Designing an antibody Fv against a DUF2171 domain protein

The starting design was an antibody Fv modelled against a DUF2171 domain-containing protein from the Terrabacteria group. All structures and binding effects described here came from prediction, and none was measured.

Target sequence: MFDDETPVAWQAVPRHAPVVASDGTEIGTAESILGDEAEDIFHGVAVKLSDDGKTVEIAAARIKKMTKQHIVTDLTPDDAKVLPLYRAS

Starting design: VH: EVQLVESGGGLVQPGGSLRLSCVASGFTFSNYEMNWVRQAPGKGLEWLSYINPEGTRIYYADSVKGRFTISRDNAKNSMYLQMNSLRAEDTAVYYCVREDLLKDRRINTWHMASWGQGTLVTVSS VL: DIVMTQSPLSLPVTPGEPASISCRSSQSLLSDIGNELDWYLQKPGQSPQLLIYLVSNRFSGVPDRFSGSGSGTDFTLKISRVEAEDVGVYYCMQQLGDPTFGQGTRLEIK

Backbone model:
């Protein structure tokens, strides 16, 4: 999926990158990247869901690929509905 | 060191066209989203356009939509602004701006942190 | 568009004294990630430079005499002791929507 797009590390993900489910359905957009540059640790993405506007956290373990254009997850569209709400702290 | 150098500014008549260029160095240009921002003489700042790293997601301010076209050529480390149907109110210094991913605690968000020196466009009869 | 309104527009300051600049938005800037408000300084003859992002985070190289505060629609930039190099025009900017800037506050040494 999106194999013709250039893969990137989490530090190069662009603002509001579309986040897609395992079937390619857009489930939301990236609102922030969770991580620590100094420790080179990627924790996940805060995603604003398209269907209800809530912001959820998608853990790094669920993110299969990041490109210059997309964040690809292993989530189904139904999985996105039960993700934990994003907490700043 | 990050450098952004704008060029292509000059004097043009109303209704005319002009193409601005921004050449980047000191970083991997193809990994960064970019913006154009302008400043009329003695006035404030106005955001104009955004382009993602692949050039596939593009946004425009309403004031320039339909007249200006942003593009990029990653092989040349360059971004462009094609300006058509120019008006006197388009007279400004035009800045090329890189978005940086900046940390606040555990979150990282995008901010316009790296600015070129600007190129002056004058639209006058 | 979200309208950003700064006050004062002109701010003469004696060196060593504090300065305070107000920025108000036409709607709340609070999102789930925080208040989407940044501050810029444009020194005479220079390009704008980022000072403060997300209300209160100092950008790299910005002295600790600069601080930002506020929430919702009301934001403040403070300089605890103004120095000569602080002269210029200060802009607030929101990016909750398409980016928009305040009209600027010109800080001058008196």

Residues labelled HC or LC belong to the antibody's heavy or light chain, numbered sequentially along each, and unlabelled residues belong to the target.

At the start, CDR-H3 lay along the target strand from S32 to G35, with HC R106 and HC N108 making backbone hydrogen bonds to it. HC W110 sat between that strand and the V13 to R15 loop, where HC E99 formed a salt bridge with R15. CDR-H2 met K68 and Q69, while CDR-L1 reached T55 and E31. Each trial was built on the running best and compared with it.

Trial 1. HC E99T, HC R105P and HC R106Q greatly reduced predicted binding. No reliable complex emerged, so there were no new contacts to inspect. HC R105 had only grazed S89, but the other changes removed the charges behind salt bridges to R15 and E57. Those losses, or proline constraining the loop, could have been responsible.

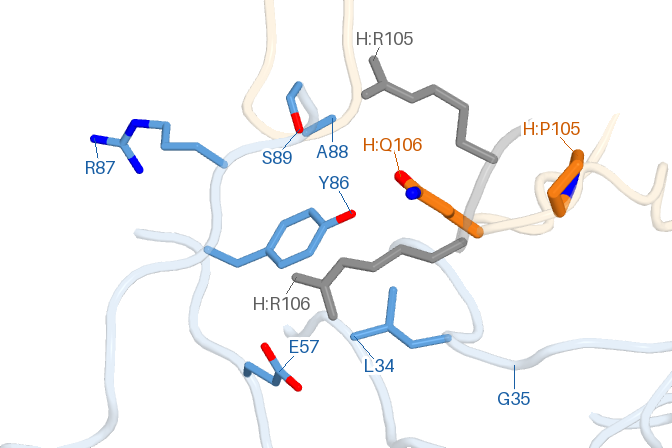
HC R106Q and HC R105P near target G35, E57, R87 and S89, with old side chains gray, new ones orange and target residues blue. Throughout, dashed lines are the polar contacts of just the one model drawn; the discussion ignores those that don't recur across predictions.

Trial 2. HC E54Q, HC R106K and LC Q95N were strongly disfavored by the calculation. The binder's placement became uncertain. Lysine kept the charge that had paired with E57 but offered fewer hydrogen bonds than arginine, and the shorter LC N95 may have fallen short of R15. Neither effect was separated from the change beside K68 and Q69.

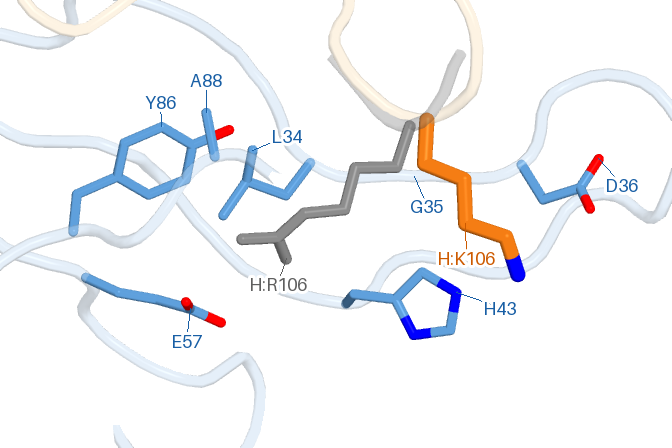
HC R106K with target G35, D36, H43 and E57.

Trial 3. HC E33D, HC E54L and HC R57Y improved predicted binding, and all were carried forward. HC D33 kept the hydrogen bond to the R15 backbone, and HC L54 still rested against K68 and Q69. HC Y57 lay against P18 and Q69, where arginine had scarcely engaged the target. HC Y50 gained a bond to the R15 backbone, while HC W110 lost touch with E31. A closer fit around these loops may have explained the shared gain.

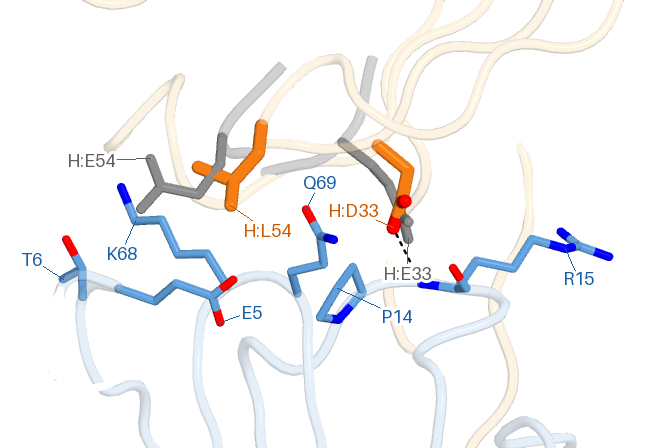
HC E54L and HC E33D with target P14, R15, K68 and Q69.

Trial 4. With HC T56Q, HC N108Y and LC D32Y, the design came out far behind in the prediction. It could not be placed reliably. The original residues had hydrogen-bonded to Q69, to the I33 and G35 backbone, and to T55, respectively. Each replacement was larger, so crowding was a plausible cause.

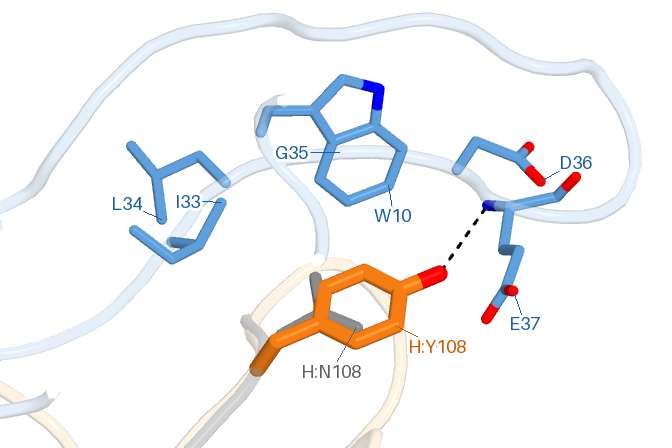
HC N108Y with target W10, I33 and G35.

Trial 5. HC L54M, HC R106H and LC D32N made a poorer predicted binder. HC M54 and LC N32 preserved their predecessors' contacts, the latter adding a backbone bond to A88. HC H106 kept the G35 backbone bond and leaned on D36 and H43, but lost the E57 salt bridge and the bond to R87. Those losses were a likely cost, although contacts with A12 and Q69 also slipped elsewhere.

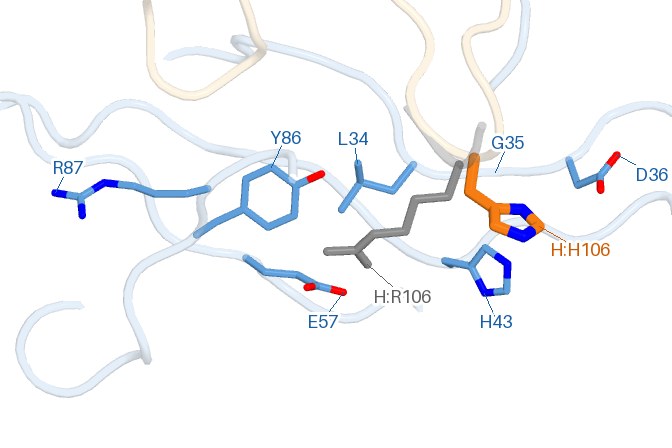
HC R106H with target G35, D36, H43, E57 and R87.

Trial 6. HC D33W, HC I107V and HC N108M were predicted to be severely deleterious. The model settled on no trustworthy arrangement. Tryptophan may have been too bulky beside P14 and R15, valine offered less surface to L34 and Y86, and methionine lacked the amide that had bonded to the strand.

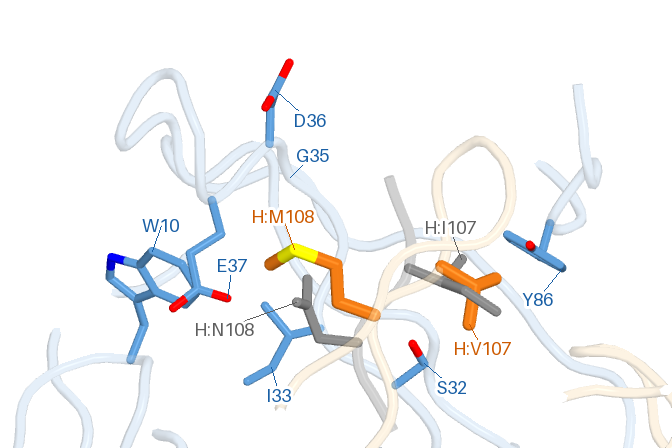
HC N108M and HC I107V with target W10, I33, G35 and Y86.

Trial 7. Predicted binding fell sharply with HC Y50N, HC T56V and HC T109D. The interface could no longer be modelled dependably. The first two changes removed hydroxyls at positions that had bonded to the R15 backbone and Q69. The third put a negative charge by S32, perhaps too near acidic E31.

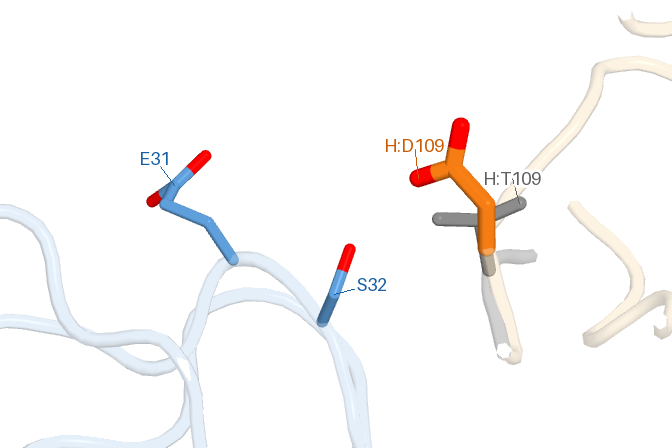
HC T109D with target E31 and S32.

Trial 8. HC L54E, HC Y57R and HC W110F gave a much poorer predicted binder. Its orientation was unresolved. The first two changes restored starting residues that had supported a complex, which cast suspicion on the third. Phenylalanine was smaller and lacked the indole NH that could bond to the V13 backbone.

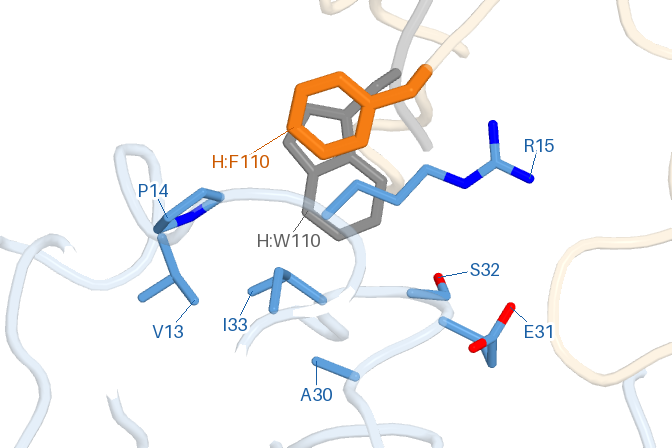
HC W110F with target V13, P14, R15, S32 and I33.

Trial 9. The calculation heavily disfavored HC Y57R, HC I107L and HC N108D. No credible docking was found. The changes removed the ring beside P18 and reshaped the side chain against L34 and Y86. Aspartate also set a charge beside backbone carbonyls to which asparagine could donate hydrogen bonds, a plausible mismatch.

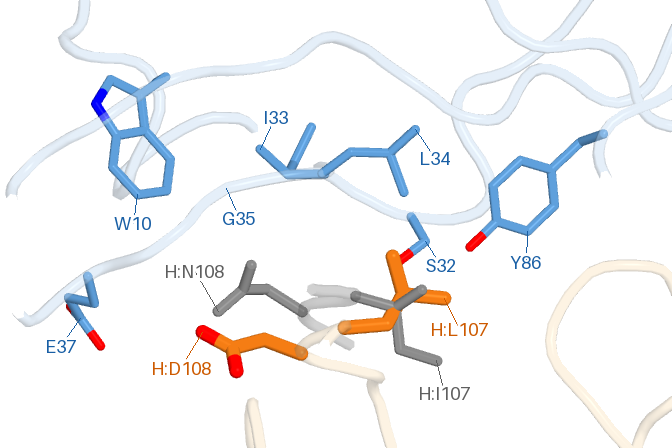
HC N108D and HC I107L with target I33, L34, G35 and Y86.

Trial 10. HC I107L alone reduced predicted binding. Leucine kept Y86 but traded L34 for S32, and new hydrogen bonds elsewhere to K68 and T55 did not compensate. Isoleucine's branching apparently fitted better. This smaller loss suggested that the other changes had contributed in trial 9.

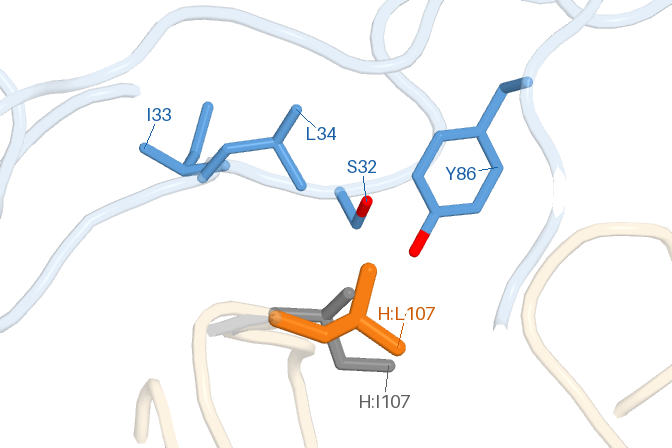
HC I107L with target S32, L34 and Y86.

Trial 11. HC D33G came out behind in the prediction. Glycine made no lasting contact where aspartate had touched P14 and bonded to the R15 backbone. HC Y50 also lost its bond to that backbone, suggesting that aspartate helped organize its neighbor.

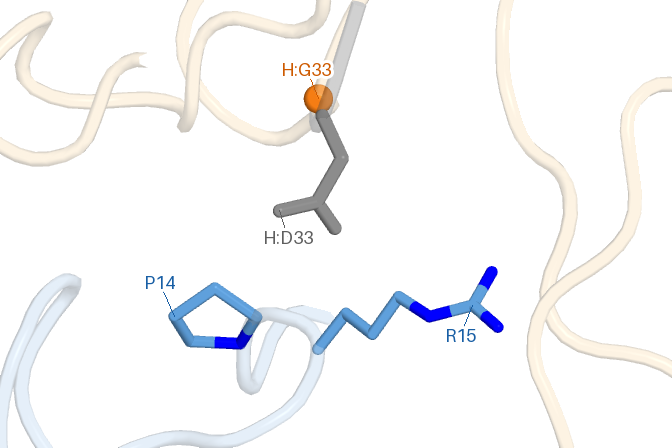
HC D33G with target P14 and R15.

Trial 12. HC W110Q was predicted to be highly deleterious. This single change left the binder without a well-defined position. Glutamine could still donate a hydrogen bond, but presumably could not replace the broad ring lying against P14, R15, S32 and I33.

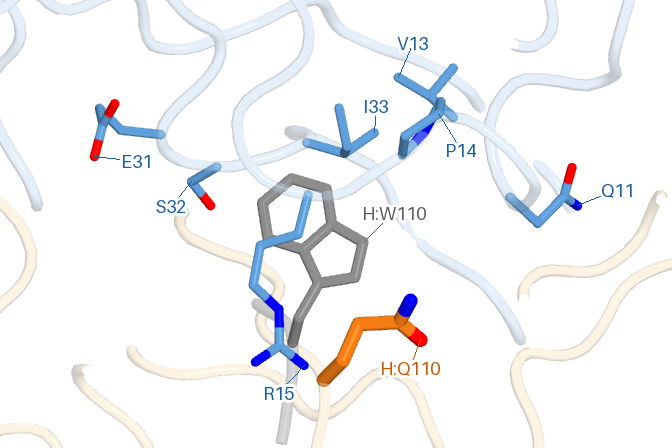
HC W110Q with target V13, P14, R15, S32 and I33.

Trial 13. HC T56L, HC N108Y and LC D32H lowered predicted binding drastically. The modelled complex was unreliable. As in trial 4, larger residues replaced hydrogen-bonding partners of Q69, the strand and T55. HC Y108 was common to both trials but was never tested alone.

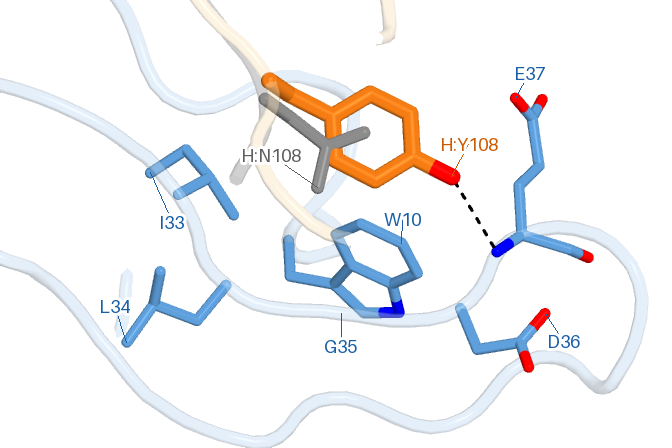
HC N108Y with target W10, I33, L34 and G35.

Trial 14. HC Y59K, HC E99D and LC D32V produced a far poorer predicted binder. No convincing placement resulted. The changes removed a ring against H16, shortened the acid paired with R15 and eliminated a polar side chain facing T55. Any of these could have mattered.

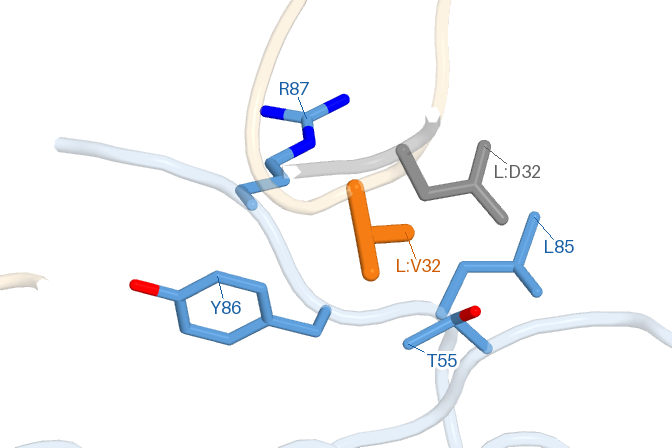
LC D32V with target T55, Y86 and R87.

Trial 15. HC K103S was predicted to be beneficial, and it joined the running best. Lysine had formed a salt bridge with D36, whereas serine only brushed E37. The contacts did not explain the gain, though an exposed salt bridge can be worth little once desolvation and lost flexibility are paid for.

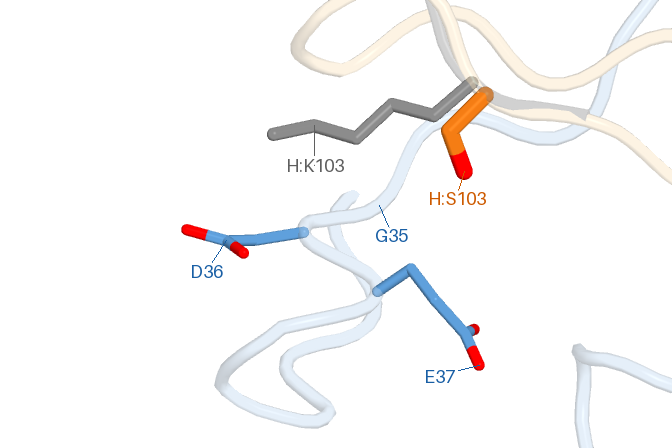
HC K103S with target G35, D36 and E37.

Trial 16. HC Y57N, HC N108I and LC E36L came out ahead in the prediction, and all were kept. HC N57 gave up P18 and Q69, only skimming R15 and H16. HC I108 retained the backbone pairing with I33, added a backbone bond to S32 and nestled against W10, I33 and G35. LC L36 made no steady contact but removed a negative charge near E31. Nearby, HC S103 bonded to E37 and LC I33 reached S32. Better hydrophobic fit and less repulsion were both plausible contributors.

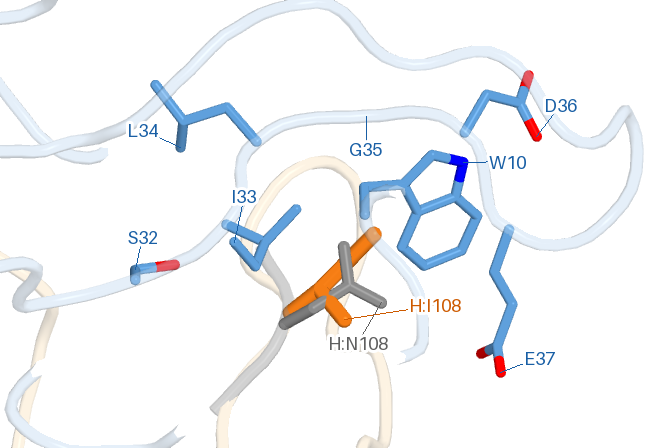
HC N108I with target W10, S32, I33 and G35.

Trial 17. HC D33E, HC T56N and HC E99D were strongly disfavored by the calculation. HC E33 kept the R15 backbone bond but lost P14, and HC N56 lost the hydrogen bond to Q69. HC D99 kept the R15 salt bridge but no longer lay snugly against that residue. HC P53 also came away from P14 and K68. Despite new contacts with I33 and A88 elsewhere, these conservative changes seemed to have loosened the fit.

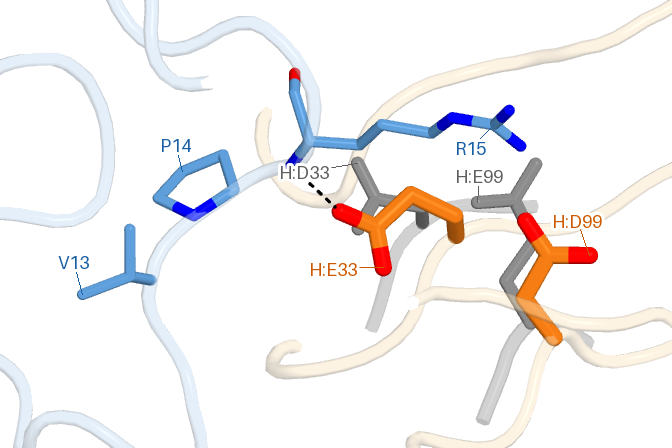
HC D33E and HC E99D with target V13, P14 and R15.

The overall best came from trial 16. It was a far better predicted binder than the start, with a confidently modelled interface, and carried HC E33D, HC E54L, HC R57N, HC K103S, HC N108I and LC E36L.

Final design: VH: EVQLVESGGGLVQPGGSLRLSCVASGFTFSNYDMNWVRQAPGKGLEWLSYINPLGTNIYYADSVKGRFTISRDNAKNSMYLQMNSLRAEDTAVYYCVREDLLSDRRIITWHMASWGQGTLVTVSS VL: DIVMTQSPLSLPVTPGEPASISCRSSQSLLSDIGNLLDWYLQKPGQSPQLLIYLVSNRFSGVPDRFSGSGSGTDFTLKISRVEAEDVGVYYCMQQLGDPTFGQGTRLEIK

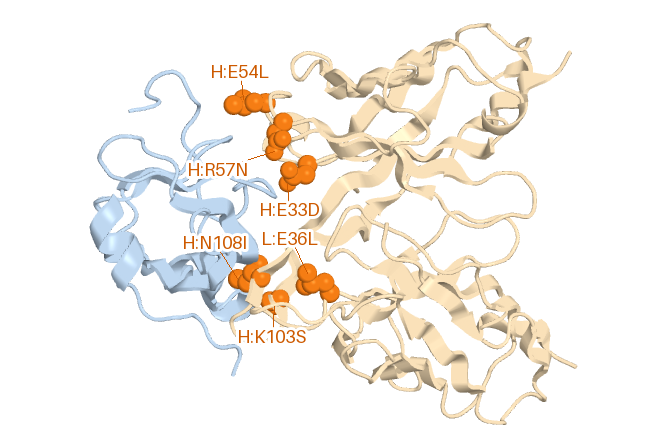
The final complex, with the target pale blue, the binder pale orange and side chains differing from the start as orange spheres.

For this target, the predictions favored a binder that gripped both the V13 to R15 loop and the S32 to G35 strand. Single changes supported tryptophan at HC 110 between them, aspartate over glycine at HC 33, isoleucine over leucine at HC 107 by Y86, and serine over lysine at HC 103.

Evidence from combined changes was less direct. It favored HC E99, HC Y50 and LC Q95 around R15, arginine at HC 106 for E57, and isoleucine at HC 108 by W10. Small hydrogen-bonding residues suited Q69 and T55, as with HC T56 and LC D32, and leucine suited HC 54 by K68. The calculations argued against shrinking HC W110, enlarging those small polar residues, altering the length of the acids at R15, or placing negative charge near E31.